# Substitutions in a nanobody directed at YtxJ

The target is the bacillithiol system protein YtxJ from Bacillaceae.

Target sequence: MSQQKIITVEEFETIAQEQQTFLIFKASTTCNISEDAFVEYNTYMSKNESLPSYYLYVQEARPLSNHIAEKYGVRHQSPQVLYVQNGEVTWNESHWRITVDSLTKHIG

Starting nanobody, numbered sequentially along the chain: QVQLVESGGGLVQAGGSLRLSCAASGSISSISPRGWYRQAPGKQRELVAAIYTGGSTFYADSVKGRFTLSRDNAKNTVYLQMNSLKPEDTAVYYCNVYTGTDYWGQGTQVTVSS

Backbone model:
């Protein structure tokens, strides 16, 4: 799998400095919709392995989750996917709207 | 192109039941997420219930235990069974399908009299 788990703000900032384009997925460990969205995200990534992609669990990485929302000015949600291009989130989506179809339509 | 045909709205006494249907047609997957929103006069449209591609469901707190969402993939149709209806449930109910693009039905009126 090309997806890498991140936990700390330091890990994330290193990624953000080194990568121009990447995907972030925020997961929750406590809800069925997050499980279904994670399946959709992983399915999308199995067909798009060249896209750098990172995931976090909000329950274990709350400072990182808050930092991401503050840095990009995008309201926190869980589950949530954020597509970063050139230092900006150009698309984000949440909950039941995270699907292979929506990822494909907005990312490629 | 996607078309949504809603049915099942109407006038009902408090405590009664209605079943809304939303049949989807056109270029759409049978597993695309679907939901029902409602809008009461003078209020914002709100999500009532949704069913995800994996089958997980969401219900607004105000309808939990009273409303049940189900999906018939063969008919490309979702149903909202509304039981124990209250005057506060009075609204126009809109079917929504999301494929990466939102599609909306025209709405069906539900009126619950006291």
């Amino acid at each position: 799998m090309s997806q890498q788990k991140i936990i700390t703000v330091e890990e994330f900032e290193t990624i953000a400095q080194e990568q121009q384009t990447f995907l972030i997925f925020k997961a929750s460990t406590t809800c069925n919709i997050s499980e279904d969205a994670f399946v959709e995200y992983n399915t999308y990534m199995s067909k798009n392995e060249s896209l750098p992609s990172y995931y976090l669990y909000v329950q274990e990485a709350r400072p990182l989750s808050n930092h991401i929302a503050e840095k990009y000015g995008v309201r926190h949600q869980s589950p949530q996917v954020l597509y970063v291009q050139n230092g900006e989130v150009t698309w984000n989506e949440s909950h039941w709207r995270i699907t292979v179809d929506s990822l494909t339509k907005h990312i490629g | 192109q996607v078309q949504l045909v809603e049915s099942g709205g109407g006038l009902v006494q408090a405590g009664g039941s209605l079943r809304l249907s939303c049949a989807a047609s056109g270029s759409i997957s049978s597993i695309s997420p679907r939901g029902w929103y409602r809008q009461a006069p003078g209020k914002q449209r709100e999500l009532v219930a949704a069913i995800y591609t994996g089958g997980s469901t969401f219900y607004a707190d105000s309808v939990k235990g009273r409303f049940t969402l189900s999906r018939d993939n063969a008919k490309n149709t979702v149903y909202l069974q509304m039981n124990s209806l209250k005057p506060e449930d009075t609204a126009v109910y809109y079917c929504n399908v999301y494929t990466g693009t939102d599609y909306w039905g025209q709405g069906t009126q539900v009126t619950v009299s006291s």

All structures and binding outcomes here are computed, not measured.

## 1. A50E+G54E

In the binder's CDR2, A50 rests against target W96, and G54 grazes target D36. Once A50E+G54E is made, the predicted interaction is undermined, and the starting design remains the incumbent. No reliable pose emerges. Carboxylates plausibly suit neither an aromatic neighbour nor an acidic one.

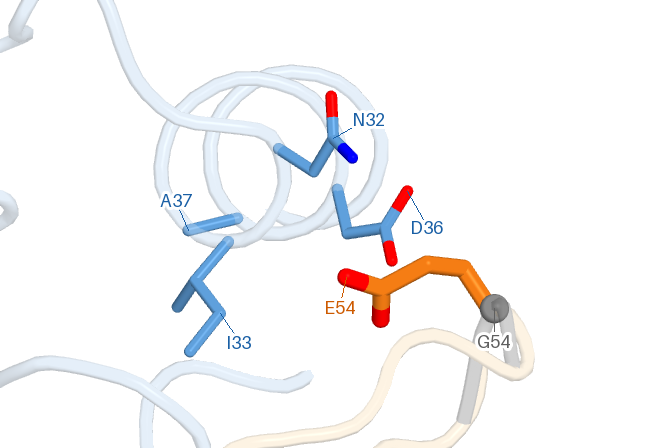
G54E overlaid on the starting pose near target I33 and D36, with the old residue gray, the new orange and the target blue. Each close-up shows one of several predicted models, with close polar atoms joined by dashes; the text follows the consensus of the predictions, so the two can differ.

## 2. Y52S+T101Y

Binder Y52 contacts target D36, A37, E40, W96, I98 and T99, hydrogen-bonding to the I98 backbone, while T101 in CDR3 brushes target K105. Introduced into the binder, Y52S+T101Y gives a greatly improved predicted affinity, and this mutant becomes the incumbent.

S52 hydrogen-bonds to target D36 and still touches W96, whereas Y101 remains peripheral. Binder S56 and F58 gain contacts with target I33 and W96, respectively, suggesting that the smaller residue lets CDR2 settle more closely.

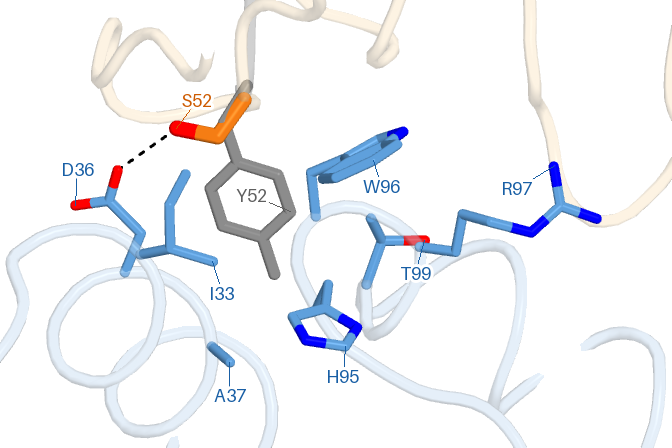
Y52S beside target I33, D36 and W96.

## 3. R34K+G54R+Y101T

Binder R34 in CDR1 has no stable contact, while G54 and Y101 only skim target D36 and K105. The R34K+G54R+Y101T mutant is assessed here, and its modelled binding is stronger than the incumbent's, so all three substitutions are carried forward.

Only R54 gains contacts, lying against target D36 and V39. Its positive charge probably suits this acidic helix, although its contribution is not isolated.

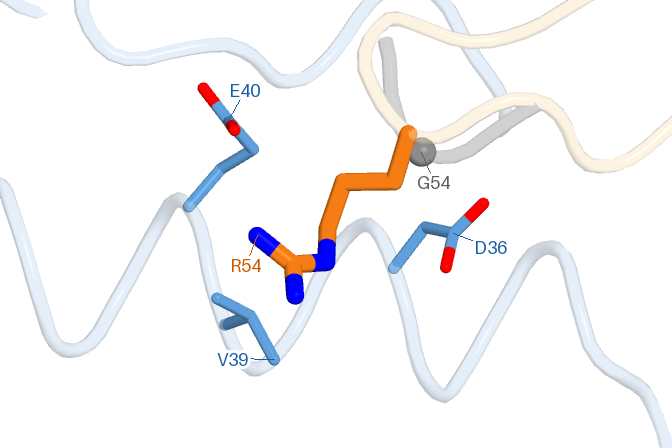
G54R beside target D36, V39 and E40.

## 4. T53V+Y98L+T101R

Binder T53 hydrogen-bonds to target E40 and touches T99. In CDR3, Y98 lies against target R97 and S102, and T101 grazes target K105. Binding is examined for T53V+Y98L+T101R, and the computed result is a large loss relative to the incumbent. The pose is uncertain, but leucine may be a poor replacement for the flat tyrosine ring.

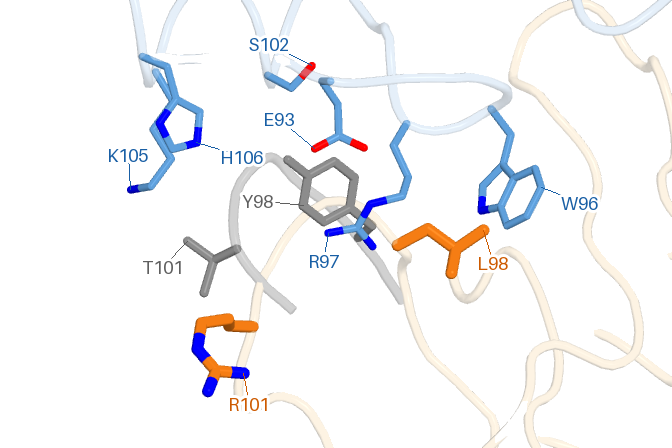
Y98L+T101R overlaid on the incumbent's pose near target R97, S102 and K105.

## 5. S32A+Y98V

Binder S32 in CDR1 scarcely reaches target D101, whereas Y98 sits against target R97 and S102. S32A+Y98V is predicted to make the nanobody a much looser binder than the incumbent. No convincing complex is obtained. Since S32 is marginal, losing the ring is the likelier cause.

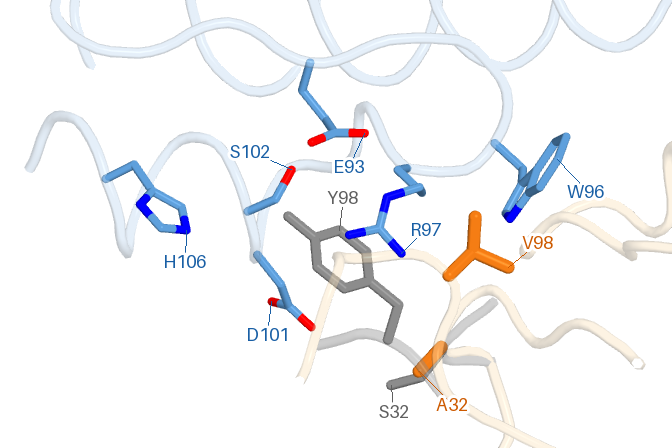
S32A+Y98V overlaid on the incumbent's pose near target R97, D101 and S102.

## 6. S52N+T101L

Binder S52 hydrogen-bonds to target D36, and T101 lightly touches target K105. Once S52N+T101L is made, the modelled interaction is weakened. N52 keeps the hydrogen bond and touches target W96, and L101 leans on target K105, so the contacts do not explain the decline.

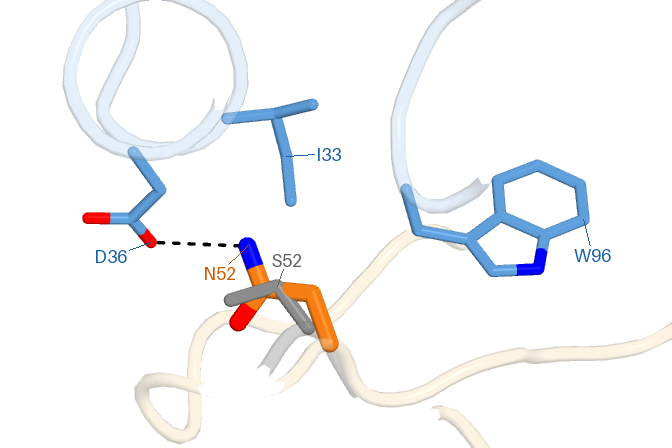
S52N beside target I33, D36 and W96.

## 7. R54A+Y98S+G100K

Binder R54 contacts target D36 and V39, Y98 contacts target R97 and S102, and the G100 backbone hydrogen-bonds to target H106. Introducing R54A+Y98S+G100K severely compromises the expected affinity. The binder cannot be placed reliably, perhaps because two large contact residues are shortened while lysine constrains CDR3.

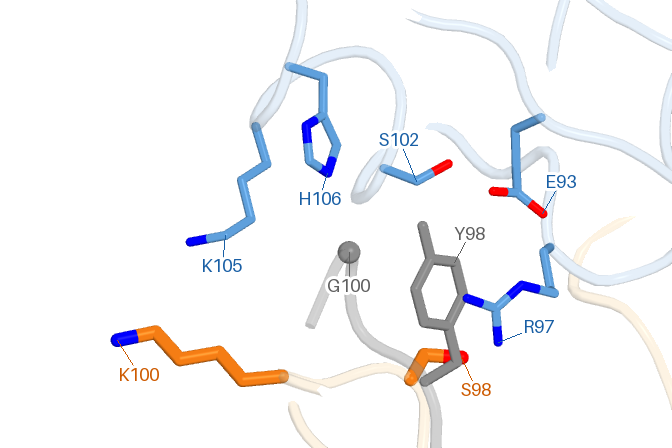
Y98S+G100K overlaid on the incumbent's pose near target R97, S102 and H106.

## 8. T53K+Y98M

Binder T53 meets target E40 and T99, and Y98 meets target R97 and S102. When T53K+Y98M is assessed, its predicted binding is far weaker than the incumbent's. No dependable pose results. Lysine could in principle pair with target E40, but flexible methionine may fail to replace the aromatic ring.

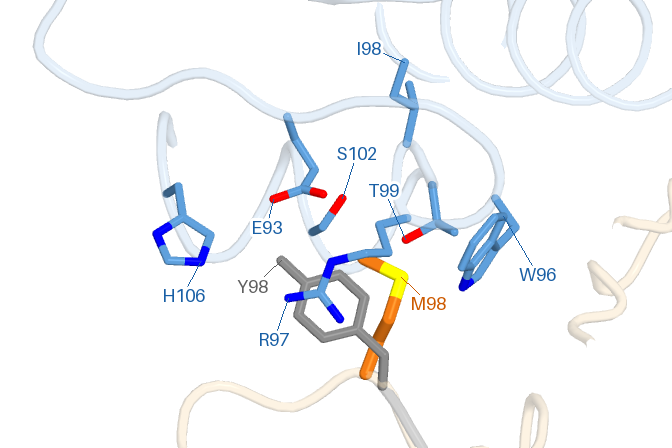
Y98M overlaid on the incumbent's pose near target E93, R97 and S102.

## 9. S52H+T99K

Binder S52 hydrogen-bonds to target D36, while binder T99 skims target D101, S102 and K105. For S52H+T99K, the computed result is a large loss of binding relative to the incumbent.

H52 reaches target D36, E40, W96 and the I98 backbone, much as the original tyrosine does, and K99 has no lasting contact. Binder R54 gains a salt bridge to target E40, but T53 loses its hydrogen bond to E40 and its contact with target T99. Bulk at position 52 may shift CDR2 unfavourably.

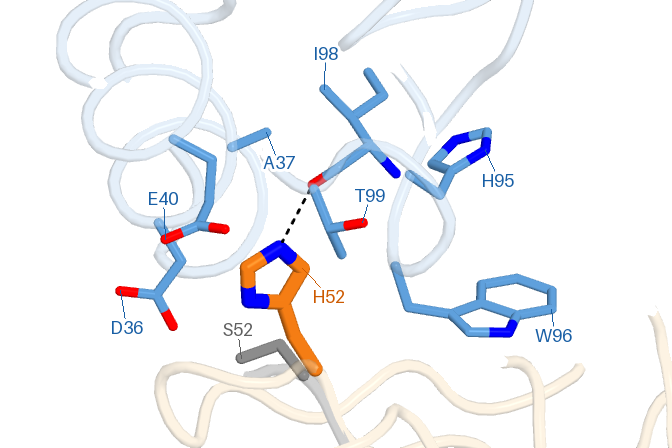
S52H beside target D36, E40, W96 and I98.

## 10. T53I+T57S

Binder T53 hydrogen-bonds to target E40 and touches T99, while T57 makes no persistent contact. T53I+T57S is predicted to make the nanobody a tighter binder, and this mutant becomes the incumbent.

I53 rests against target E40 without the hydrogen bond, and S57 stays out of contact. That bond is apparently dispensable, although the contacts leave the gain unexplained.

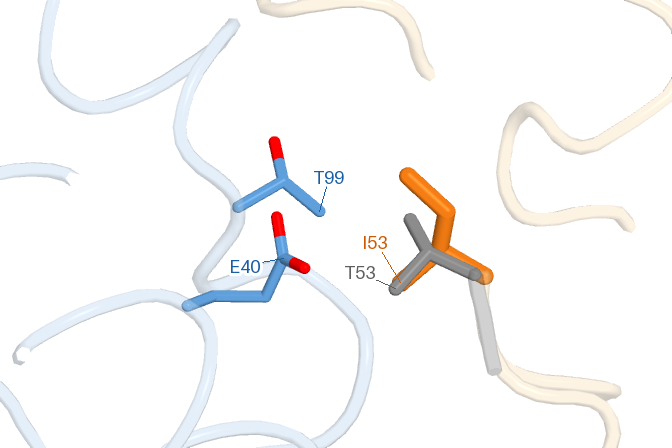
T53I beside target E40 and T99.

## 11. S52D+I53R+G100R

Binder S52 engages target D36 and W96, I53 touches target E40, and the G100 backbone bonds to target H106. Once S52D+I53R+G100R is made, the predicted interaction is badly undermined. The pose is unresolved. Repulsion between D52 and target D36 could contribute, as could the loss of glycine.

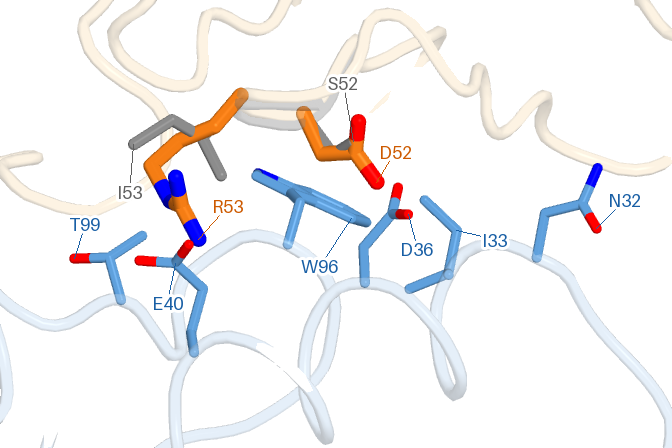
S52D+I53R overlaid on the incumbent's pose near target D36, E40 and W96.

## 12. S52Y+I53T+T101D

In the incumbent, S52 and T101 hydrogen-bond to target D36 and K105, respectively, and I53 touches target E40. Introduced together, S52Y+I53T+T101D gives a sharply reduced modelled affinity.

T53 still meets target E40, and D101 forms a salt bridge with target K105. However, Y52 touches target W96 without bonding to D36, binder S56 loses target N32 and I33, and binder F58 loses W96. This again suggests that a large residue 52 displaces its neighbours.

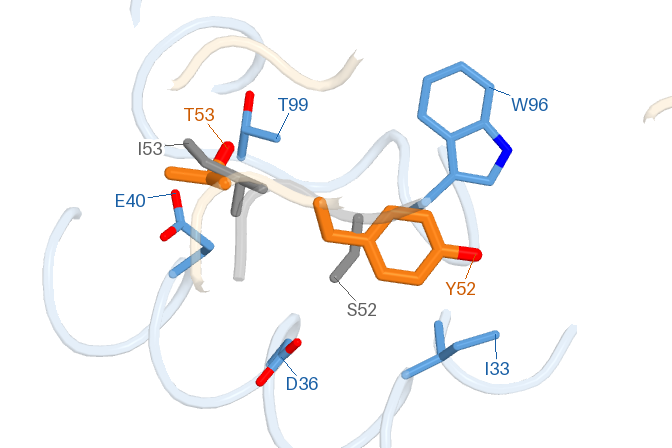
S52Y+I53T beside target D36, E40 and W96.

## 13. F58L+Y98F

Binder F58 lies against target W96, and Y98 now hydrogen-bonds to target E93 besides contacting R97 and S102. The F58L+Y98F mutant is assessed here, and its expected binding is weaker than the incumbent's.

Both new residues keep their packing partners, but the E93 bond disappears, as does that between binder G100 and target H106. The tyrosine hydroxyl may help position CDR3, though F58L could share responsibility.

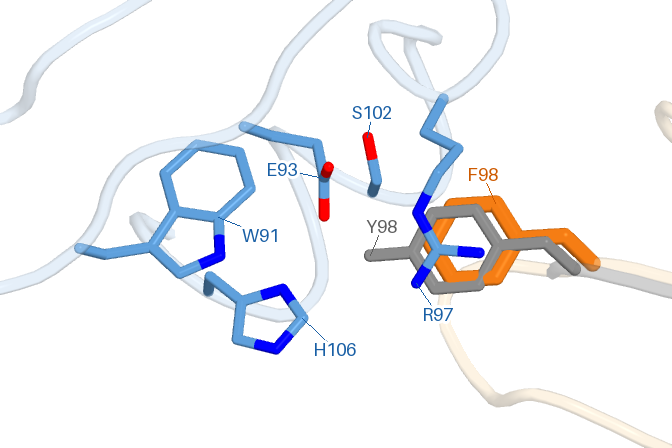
Y98F beside target E93, R97, S102 and H106.

## 14. P33L+S56G+G100A

Binder P33 sits against target W96 and T99, S56 touches target N32 and I33 and hydrogen-bonds to D36, and G100 bonds to target H106. Binding is examined for P33L+S56G+G100A, and the prediction is a heavy loss relative to the incumbent. No trustworthy pose remains, possibly because all three CDRs are disturbed at once.

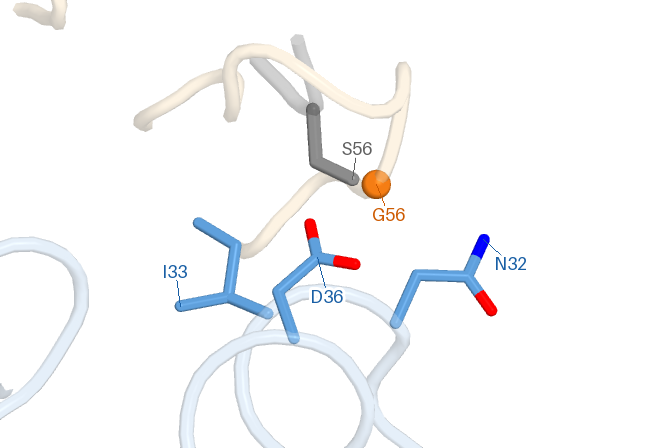
S56G beside target N32, I33 and D36.

## 15. S52E+I53V+S56E

Binder S52 and S56 both hydrogen-bond to target D36, and I53 adjoins target E40. S52E+I53V+S56E is expected to make the nanobody a far looser binder than the incumbent. Its placement is uncertain. Replacing hydroxyl donors with longer carboxylates probably repels target D36.

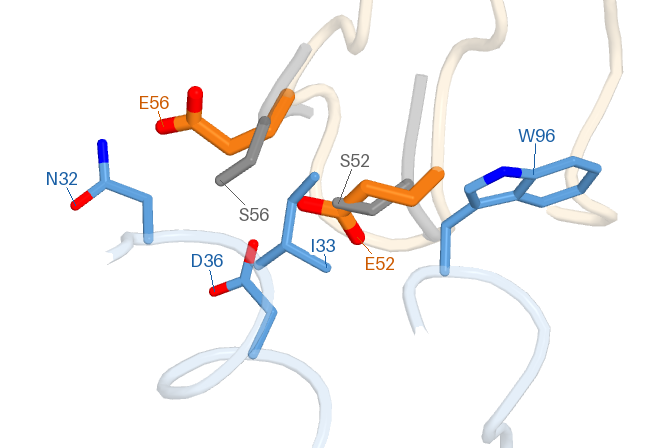
S52E+S56E beside target N32, D36 and W96.

## 16. A50W+G100S

Binder A50 abuts target W96, and the G100 backbone bonds to target H106. Once A50W+G100S is made, the computed interaction is greatly weakened. No pose is well supported. Tryptophan may crowd target W96, or serine may disfavour a loop shape that glycine allows.

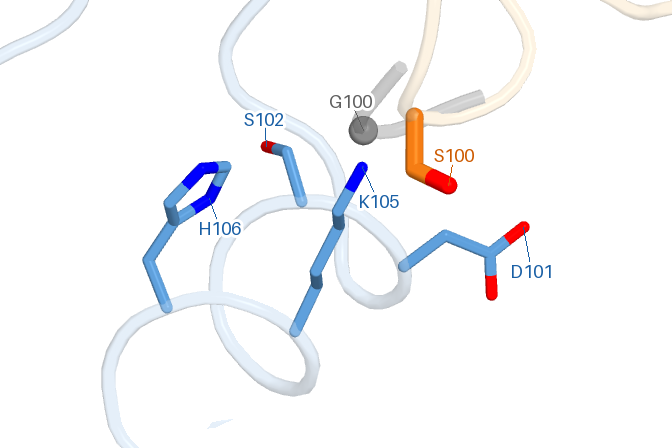
G100S beside target K105 and H106.

## 17. R54D+S57K

Binder R54 lies along target D36 and V39, while S57 has no stable partner. Introducing R54D+S57K strongly compromises the predicted affinity. The complex is poorly defined, and charge reversal beside target D36 is the most plausible cause.

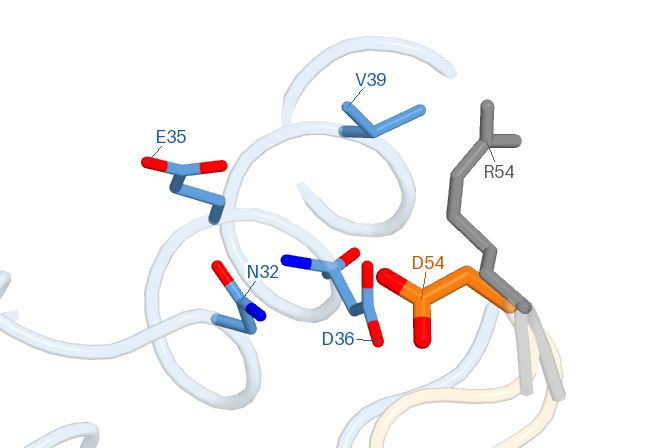
R54D overlaid on the incumbent's pose near target E35, D36 and V39.

## The resulting design and the target's preferences

The best design is mutant 10, which carries R34K+Y52S+T53I+G54R+T57S. It is predicted to bind far better than the starting nanobody, through a confidently modelled interface.

Final sequence: QVQLVESGGGLVQAGGSLRLSCAASGSISSISPKGWYRQAPGKQRELVAAISIRGSSFYADSVKGRFTLSRDNAKNTVYLQMNSLKPEDTAVYYCNVYTGTDYWGQGTQVTVSS

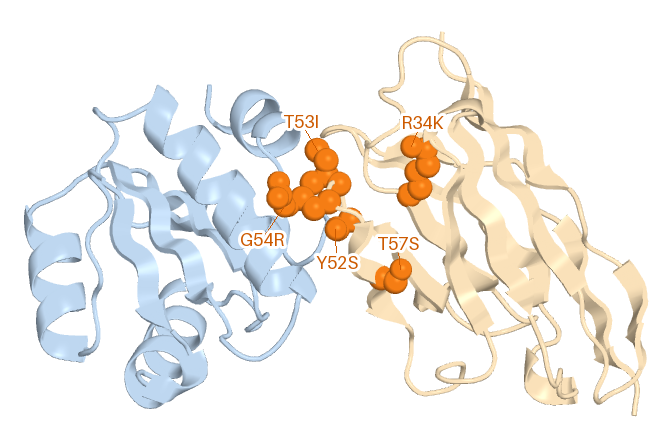
The final complex, with the target pale blue, the binder pale orange and the substituted side chains as orange spheres.

The predictions favour a CDR2 that complements the target's acidic helix: small hydroxyl donors at binder 52 and 56 for target D36, arginine at 54 along target D36 and V39, and isoleucine at 53 against target E40. Binder P33, L47, A50 and F58 give target W96 a nonpolar surround. In CDR3, they favour Y98 against target E93, R97 and S102, with binder G100, T101 and D102 engaging target H106, K105 and R97, respectively.

They disfavour larger residues at binder 50 or 52, acidic residues near target D36, and replacement of binder Y98 or G100. Because every mutant combines substitutions, these individual preferences remain inferences.